# Designing a minibinder for a DUF4097 domain-containing protein

The binder covers the N-terminal stretch of a DUF4097 domain-containing protein, a surface of short strands and connecting loops. It is an 88-residue minibinder that meets this surface mainly through its strands 2 and 5.

Target sequence: MITLEVQKGKIDTSNGSINIKNLVMKNEFEIDTSNGTVKVGKTNAAGYDLSTSNGHITVEGKNKSDEFEKNTSAENVLSIDTSNGNIYVN

Starting binder: SPGIKIIDAGKIIELEIKELSDNKLKVEYEDENGNKHKEIVDVDEASENADEVYEELEKEAKKEGKSVATLVIPLNGIPVYIFFIQDN

Backbone model:
């Protein structure tokens, strides 16, 4: 599908898996859910702050434990936090 | 309403989406002029034709030099499709 383009953003849900196929962000974008898998297909994010309490994180097809941080001082950091669910970022 | 919401948003500076209840999402956004917009998505059934709606929107948006962004958020087991029509 087509690109969601924002300067910054936040998605806050309690129960639901979130799927964004292509995300362009100038500044931070934050996704918080309690129960759900979060998938971001493509992004221009320069940094990542990903965390799940009960789940797995996969970045570019490679498994990361239940936390993954990269370049968190960047201007456009993608932050994803779920309690129960997996996180996939390609 | 079916789980489809269409928002002609222009250029989005800031976007916030929050689950209000089992059947309501709040979509707030700030446009390039600093105006803030609030939309409530009230959902009680799944859409059967979200792909067809997307294709029609993309066709119309292209005529105006715009694009359509798709965001899918499940709400109480119902996939909610939010289509943003954005200026290029």
């Amino acid at each position: 599908m087509i690109t969601l383009e924002v300067q910054k953003g936040k998605i806050d849900t309690s129960n639901g898996s979130i799927n964004i196929k292509n995300l362009v962000m100038k500044n931070e974008f934050e996704i918080d859910t309690s129960n759900g898998t979060v998938k971001v297909g493509k992004t221009n994010a320069a940094g990542y702050d990903l965390s799940t309490s009960n789940g797995h994180i996969t970045v570019e097809g490679k498994n990361k434990s239940d936390e993954f941080e990269k370049n968190t001082s960047a201007e456009n950091v993608l932050s994803i936090d779920t309690s129960n669910g997996n996180i996939y970022v390609n | 309403s079916p789980g489809i919401k269409i928002i002609d948003a222009g250029k989005i500076i800031e976007l916030e989406i929050k689950e209000l209840s089992d059947n309501k999402l709040k979509v707030e956004y700030e446009d390039e002029n600093g105006n803030k917009h609030k939309e409530i998505v009230d959902v009680d059934e799944a859409s059967e034709n979200a792909d067809e709606v997307y294709e029609e929107l993309e066709k119309e948006a292209k005529k105006e030099g715009k694009s359509v962004a798709t965001l899918v958020i499940p709400l109480n087991g119902i996939p909610v499709y939010i289509f943003f029509i954005q200026d290029n």

Every structure and outcome here is a model's prediction, untested by experiment. Each candidate mutates the working design, the best binder so far, and replaces it only by ranking higher.

## Candidate 1

Q: Binder Ala69, in strand 5, packs against target Leu4. What happens to predicted binding with A69L?

A: It weakens, and no reliable pose emerges. Leucine may be too bulky for this spot.

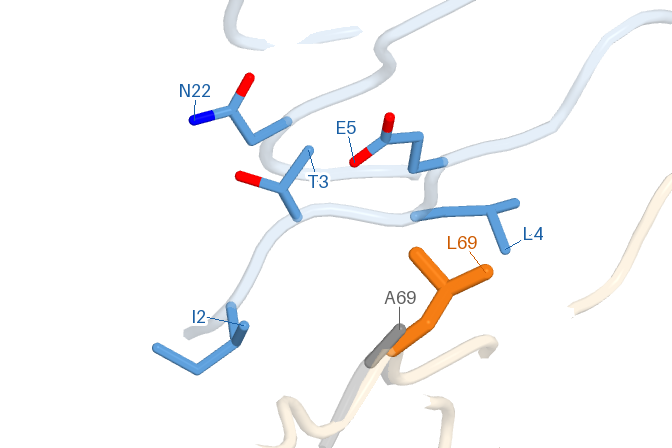
A69L overlaid on the earlier pose near target Ile2 and Leu4, with the old side chain gray, the new one orange and target residues blue. Throughout, dashed lines are the polar contacts of just the one model drawn; the description keeps to bonds found in a majority of the models.

## Candidate 2

Q: Binder Tyr54, in helix 1, rests on target Ile2. Rank Y54F against the working design: which is predicted to bind more strongly?

A: Neither; they look equivalent. Phe54 keeps the contact, suggesting the hydroxyl is dispensable.

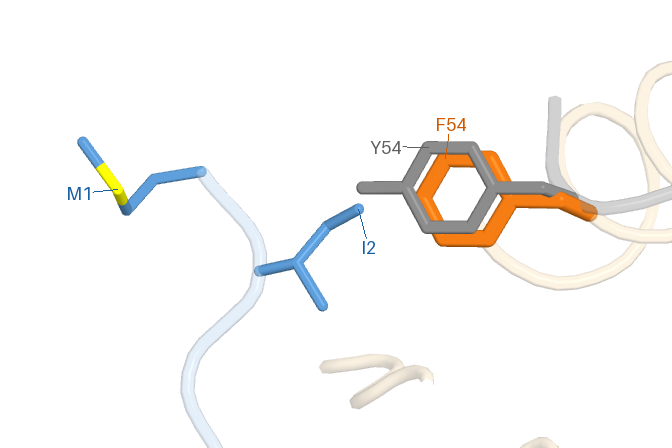
Y54F beside target Met1 and Ile2.

## Candidate 3

Q: Binder Glu14, in strand 2, lies against target Lys8. How would you describe the predicted impact of E14F?

A: Negligible, most likely. Phe14 touches target Lys8 and Gly9, so a negative charge seems unnecessary here.

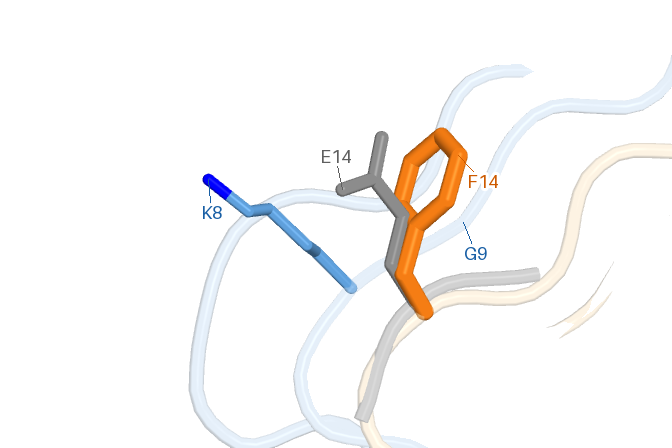
E14F beside target Lys8 and Gly9.

## Candidate 4

Q: Binder Leu15 packs on target Leu4 and Val6 and pairs, through backbone hydrogen bonds, with target Lys8 and Lys10. Binder Tyr54, Ala69 and Val72 meet target Ile2, Leu4 and Asn19, respectively. What does L15F/Y54E/A69V/V72I do to binding?

A: Predicted binding gets weaker, with no dependable pose. Crowding around target Leu4 is plausible, but no mutation is isolated.

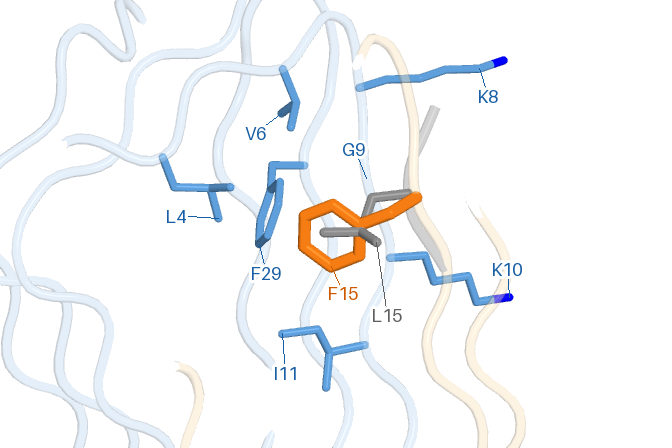
L15F near target Leu4, Val6 and Ile11.

## Candidate 5

Q: Binder Leu15, Ile17 and Leu71 cover target Leu4, Val6, Ile11 and Ile20, while binder Asn76 has no lasting contact. Which binds more strongly, L15V/I17A/L71M/N76F or the working design?

A: The working design, by prediction. The candidate's placement is uncertain; smaller side chains at 15 and 17 may leave hydrophobic gaps.

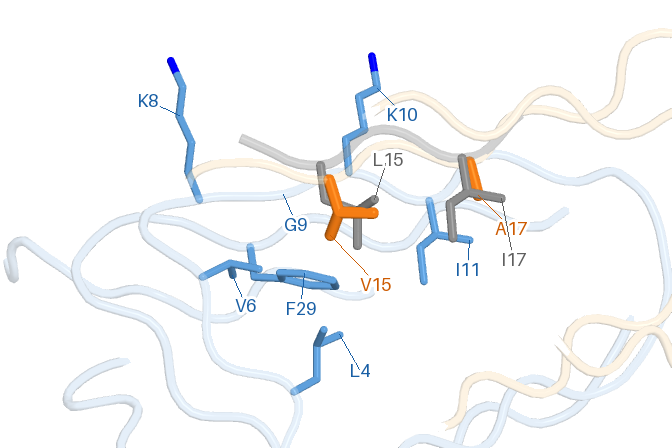
L15V and I17A near target Leu4, Val6 and Ile11.

## Candidate 6

Q: Binder Ile13 pairs with target Gln7 and Lys8, and binder Glu14 touches that lysine. Binder Val68 grazes target Ile2, and binder Val72 pairs with target Asn19. What is the expected impact of I13A/E14Q/V68F/V72M?

A: Probably negligible. Ala13 and Gln14 preserve their contacts. Phe68 pairs with target Met1 and Thr3 and packs on Ile2, while Met72 loses its pairing. Gain and loss may cancel.

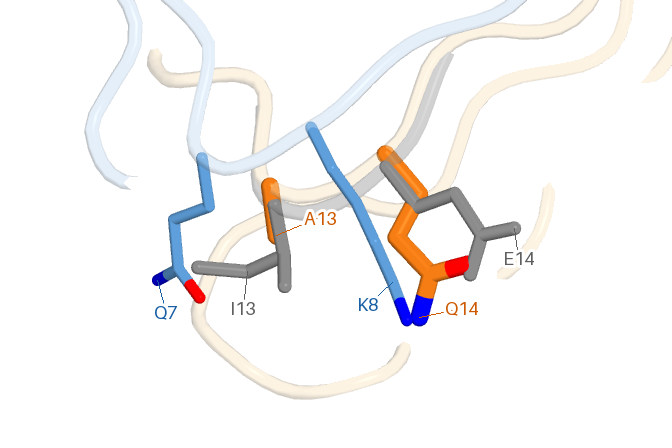
I13A and E14Q beside target Gln7 and Lys8.

## Candidate 7

Q: Binder Glu16 brushes target Lys10, and binder Ser67 has no stable partner. What happens to binding with E16V/S67H?

A: It is predicted to improve, and this becomes the working design. Val16 still only brushes the lysine, but His67 packs on target Met1 and hydrogen-bonds to the backbone of target Thr3. That grip may explain the gain, though valine's preference for strands could contribute.

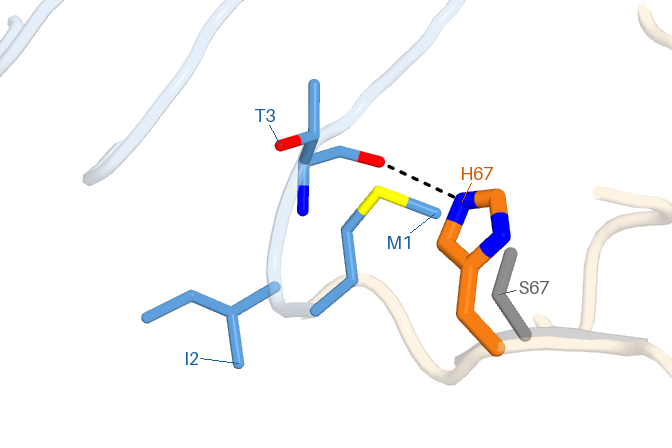
S67H beside target Met1, Ile2 and Thr3.

## Candidate 8

Q: Binder Leu15 sits against target Leu4 and Val6. How does L15E rank against the working design?

A: The working design is predicted to bind more strongly. Glu15 keeps its backbone pairing and the Leu4 contact but loses Val6. Binder Leu71 picks up target Leu4, while binder His67 leaves target Met1. A carboxylate probably suits this hydrophobic patch poorly.

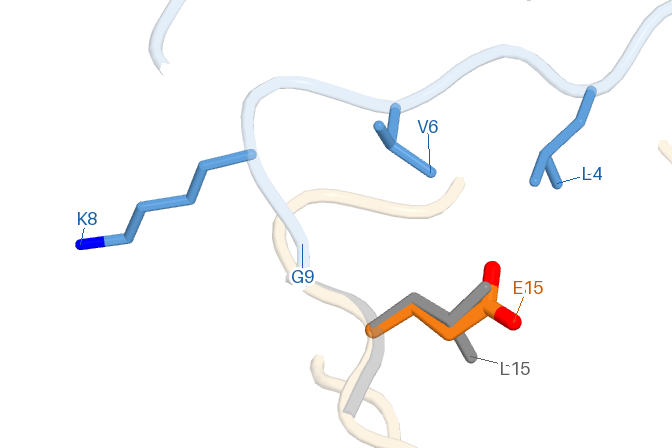
L15E beside target Leu4 and Val6.

## Candidate 9

Q: Binder Ile12, in a loop, packs on target Val6 and pairs with target Gln7; binder Leu71 covers target Ile11 and Ile20. How would you describe the impact of I12N/L71S?

A: Strongly negative, the model predicts, and it settles on no pose. Both mutations trade hydrophobic packing for a polar group, so either could be responsible.

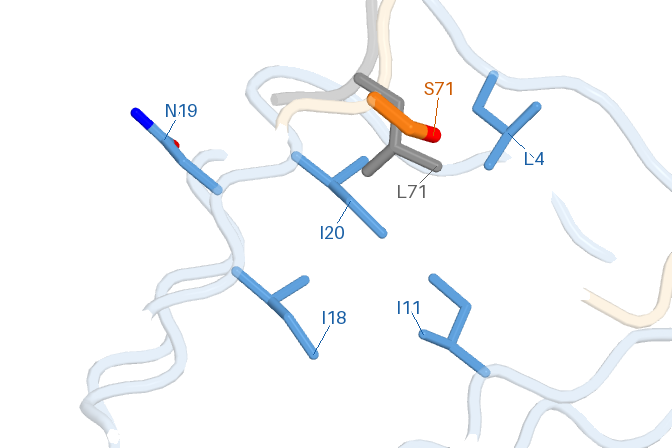
L71S near target Leu4, Ile11 and Ile20.

## Candidate 10

Q: Binder Lys18 skims target Asp12, and binder Leu71 rests on target Ile11 and Ile20. What happens with K18Y/L71E?

A: Modelled binding gets weaker, and the pose is unreliable. Burying a charge among isoleucines is a likely cost, although Tyr18 may share the blame.

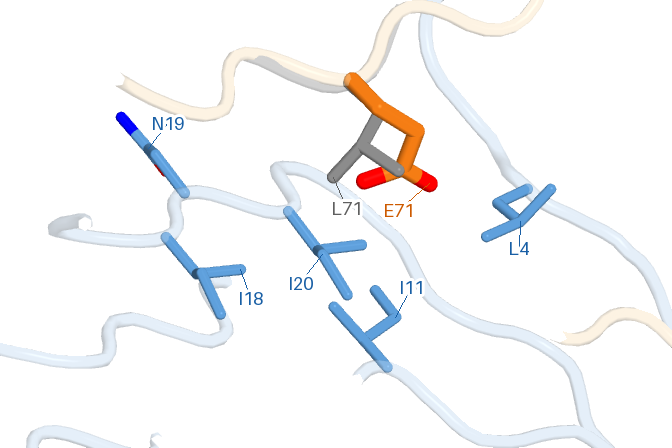
L71E near target Ile11, Ile18 and Ile20.

## Candidate 11

Q: Binder Glu14 touches target Lys8. Binder Ile17 and Leu71 pack on target Ile11, Leu71 also reaches target Ile20, and binder Ile73 lightly touches Ile11 and its surroundings. Which ranks higher, E14R/I17V/L71I/I73F or the working design?

A: The working design has the stronger predicted binding. Arg14 retains target Lys8, but Val17 loses target Ile11, and Ile71 swaps target Ile20 for Leu4. Phe73 spreads over target Ile11, Asp12 and Thr13. The rearranged hydrophobic cluster may fit less well.

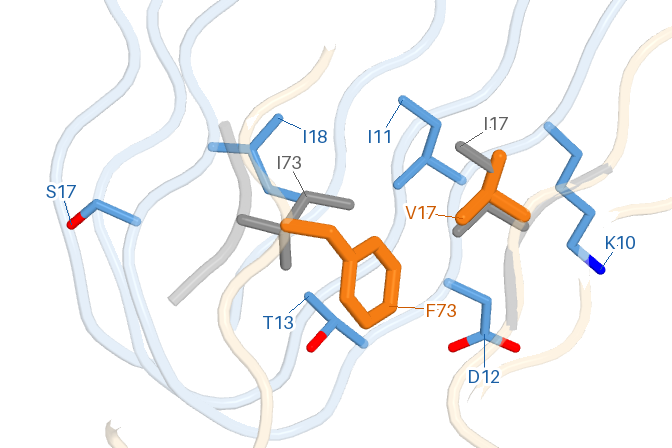
I17V and I73F around target Ile11, Asp12 and Thr13.

## Candidate 12

Q: Binder Pro74, in strand 5, leans on target Gly16 and Ser17. What is the expected impact of P74R?

A: Strongly positive, making this the working design. Arg74 pairs with the backbone of target Ser17, and binder Val72 regains its pairing with target Asn19. Proline lacks a backbone NH, so the benefit probably comes from extended strand pairing more than from arginine's charge.

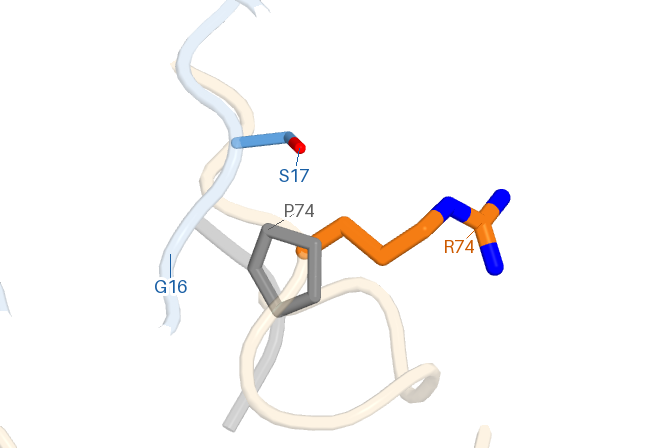
P74R beside target Gly16 and Ser17.

## Candidate 13

Q: Binder His67 touches target Met1 and bonds to the backbone of target Thr3. What happens to binding with H67Q?

A: It is predicted to weaken. Gln67 keeps the methionine contact but loses the hydrogen bond, suggesting that histidine's ring holds its polar group in a better position.

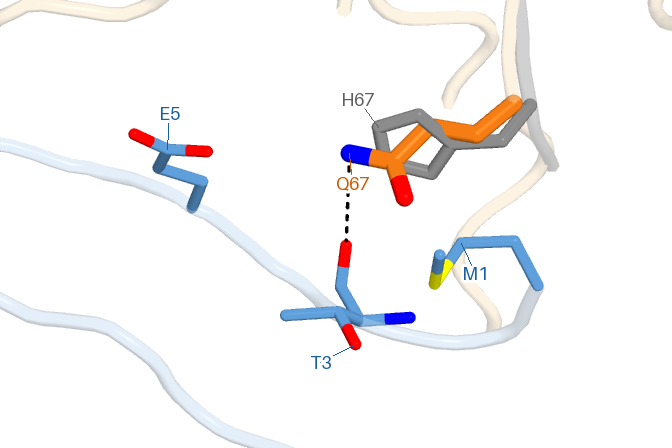
H67Q beside target Met1 and Thr3.

## Candidate 14

Q: Binder Glu19 pairs with target Asp12, packs on target Thr13 and Ser14, and bonds to the backbone of target Ser14 and Asn15. Binder Glu58 grazes target Met1. How does E19R/E58Y rank against the working design?

A: The working design is predicted to bind far more strongly. Arg19 retains the bonds to Asp12 and Asn15 but loses Ser14, while Tyr58 remains peripheral. Arginine cannot accept hydrogen bonds through its side chain as glutamate does, which may matter here, though it is not tried alone.

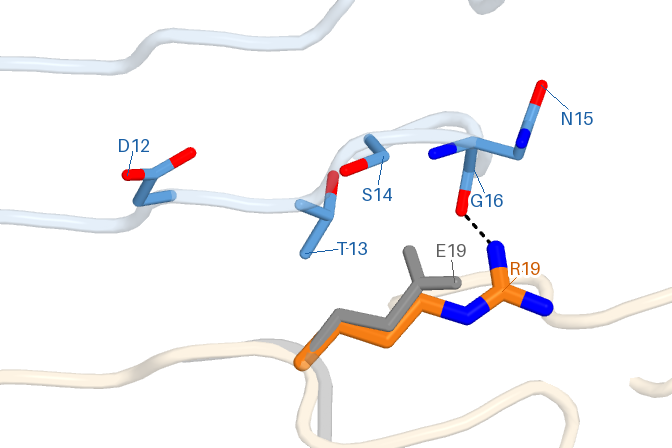
E19R beside target Asp12, Ser14 and Asn15.

## Candidate 15

Q: Binder Lys5 makes no regular contact, and binder Glu19 holds the target's Ser14–Asn15 turn. Binder Thr70 brushes target Ile2 and Asn19 to Lys21, and binder Val72 pairs with target Asn19. How would you describe the impact of K5L/E19Q/T70P/V72E?

A: Positive, by prediction, and all these mutations enter the working design. Gln19 keeps the bonds to the turn's backbone and adds one to target Asn15, which binder Asn76 now also bonds to. Pro70 takes over target Ile2 from binder Tyr54, Glu72 keeps its pairing, and Leu5 stays off the interface. An amide, both donor and acceptor, may suit the turn, but the credit cannot be divided.

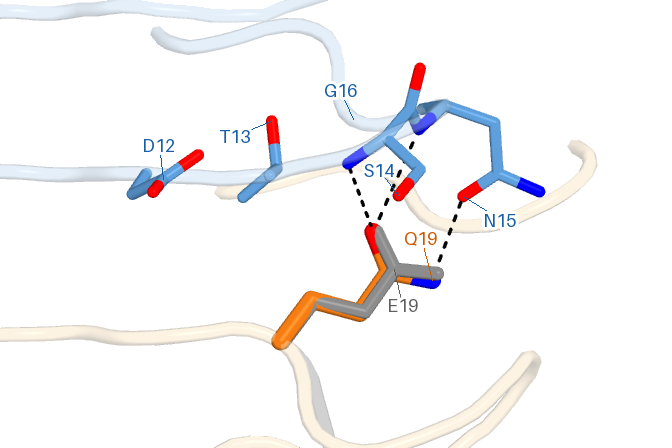
E19Q beside target Thr13, Ser14 and Asn15.

## Candidate 16

Q: Binder Val16 just reaches target Lys10, and binder Ala69 packs on target Leu4. What happens with V16I/A69E?

A: Predicted binding gets weaker. Ile16 changes little. Glu69 touches target Ile2, Thr3 and Leu4 and bonds to the backbone of target Thr3 and Asn22, but binder Pro70 loses Ile2. As with leucine, size may be the problem at 69, despite the added contacts.

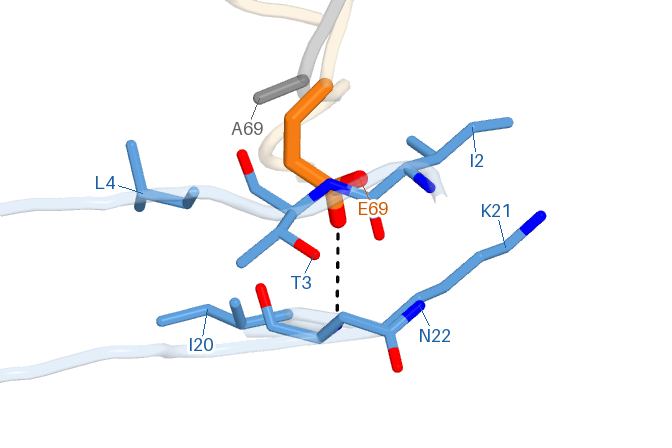
A69E among target Ile2, Thr3, Leu4 and Asn22.

## Candidate 17

Q: Binder Glu14 lies on target Lys8, and binder Leu75 skims target Asn15 and Gly16. Which binds more strongly, E14L/L75Y or the working design?

A: The working design, according to the model. Leu14 keeps its contact, Tyr75 packs on target Asn15 and Gly16, and binder Gln19 gains target Ser14. However, binder Leu71 loses target Ile11, and binder Asn76 loses its bond to Asn15. The ring may displace the strand.

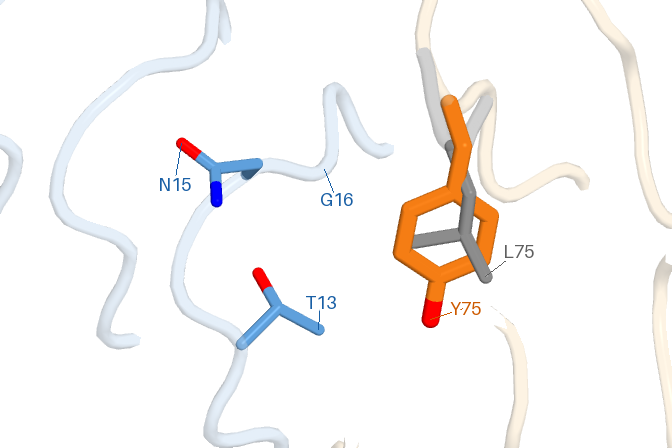
L75Y near target Thr13, Asn15 and Gly16.

## Candidate 18

Q: Binder Leu75 lightly touches target Asn15 and Gly16. What is the expected impact of L75Y alone?

A: Negative, most likely. Tyr75 only grazes target Asn15, and binder Leu71 and Asn76 lose the same contacts as before. Tyrosine therefore seems sufficient to explain the previous decline.

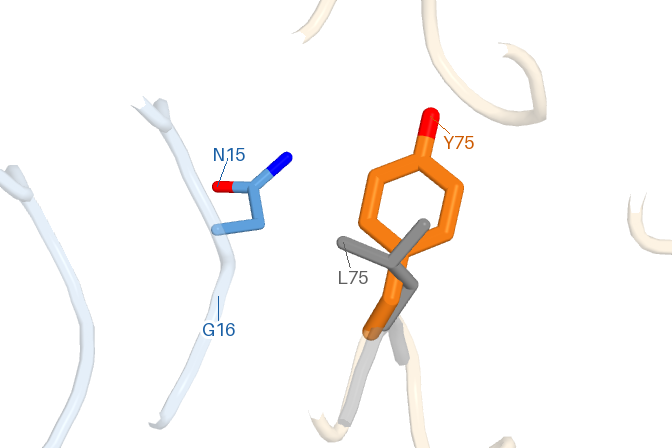
L75Y beside target Asn15 and Gly16.

## What this target wants

The best design is candidate 15, carrying K5L/E16V/E19Q/S67H/T70P/V72E/P74R. It is predicted to bind far better than the start, with a confidently modelled interface.

Final binder: SPGILIIDAGKIIELVIKQLSDNKLKVEYEDENGNKHKEIVDVDEASENADEVYEELEKEAKKEGKHVAPLEIRLNGIPVYIFFIQDN

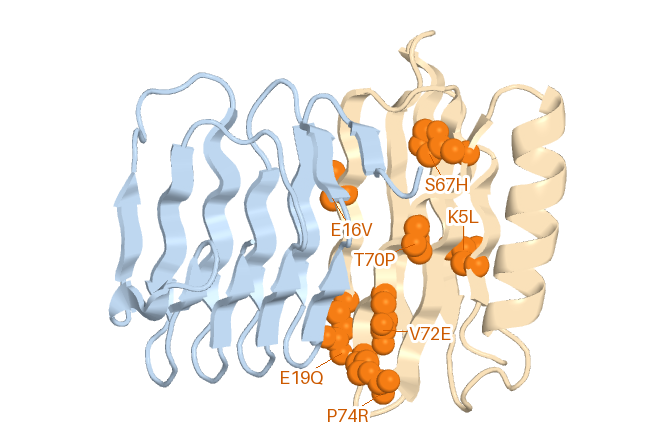
The final complex, with the target pale blue, the binder pale orange and side chains that differ from the start as orange spheres.

The predictions favor backbone pairing along both binder strands: positions 12 to 19 with target Gln7 to Asp12, and positions 72 and 74 with target Asn19 and Ser17. Position 74 appears to need a free backbone NH.

They also favor keeping binder Ile12, Leu15, Ile17 and Leu71 over the target's hydrophobic Leu4, Val6, Ile11 and Ile20, with a small alanine at 69. At the edges, histidine at 67 suits target Met1 and Thr3, and glutamine at 19, with Asn76, appears to suit the turn at target Asn15. Binder position 14 seems tolerant.

The models discourage polar or charged residues in the hydrophobic cluster, bulk at 69, proline at 74, tyrosine at 75 and, less certainly, arginine at 19.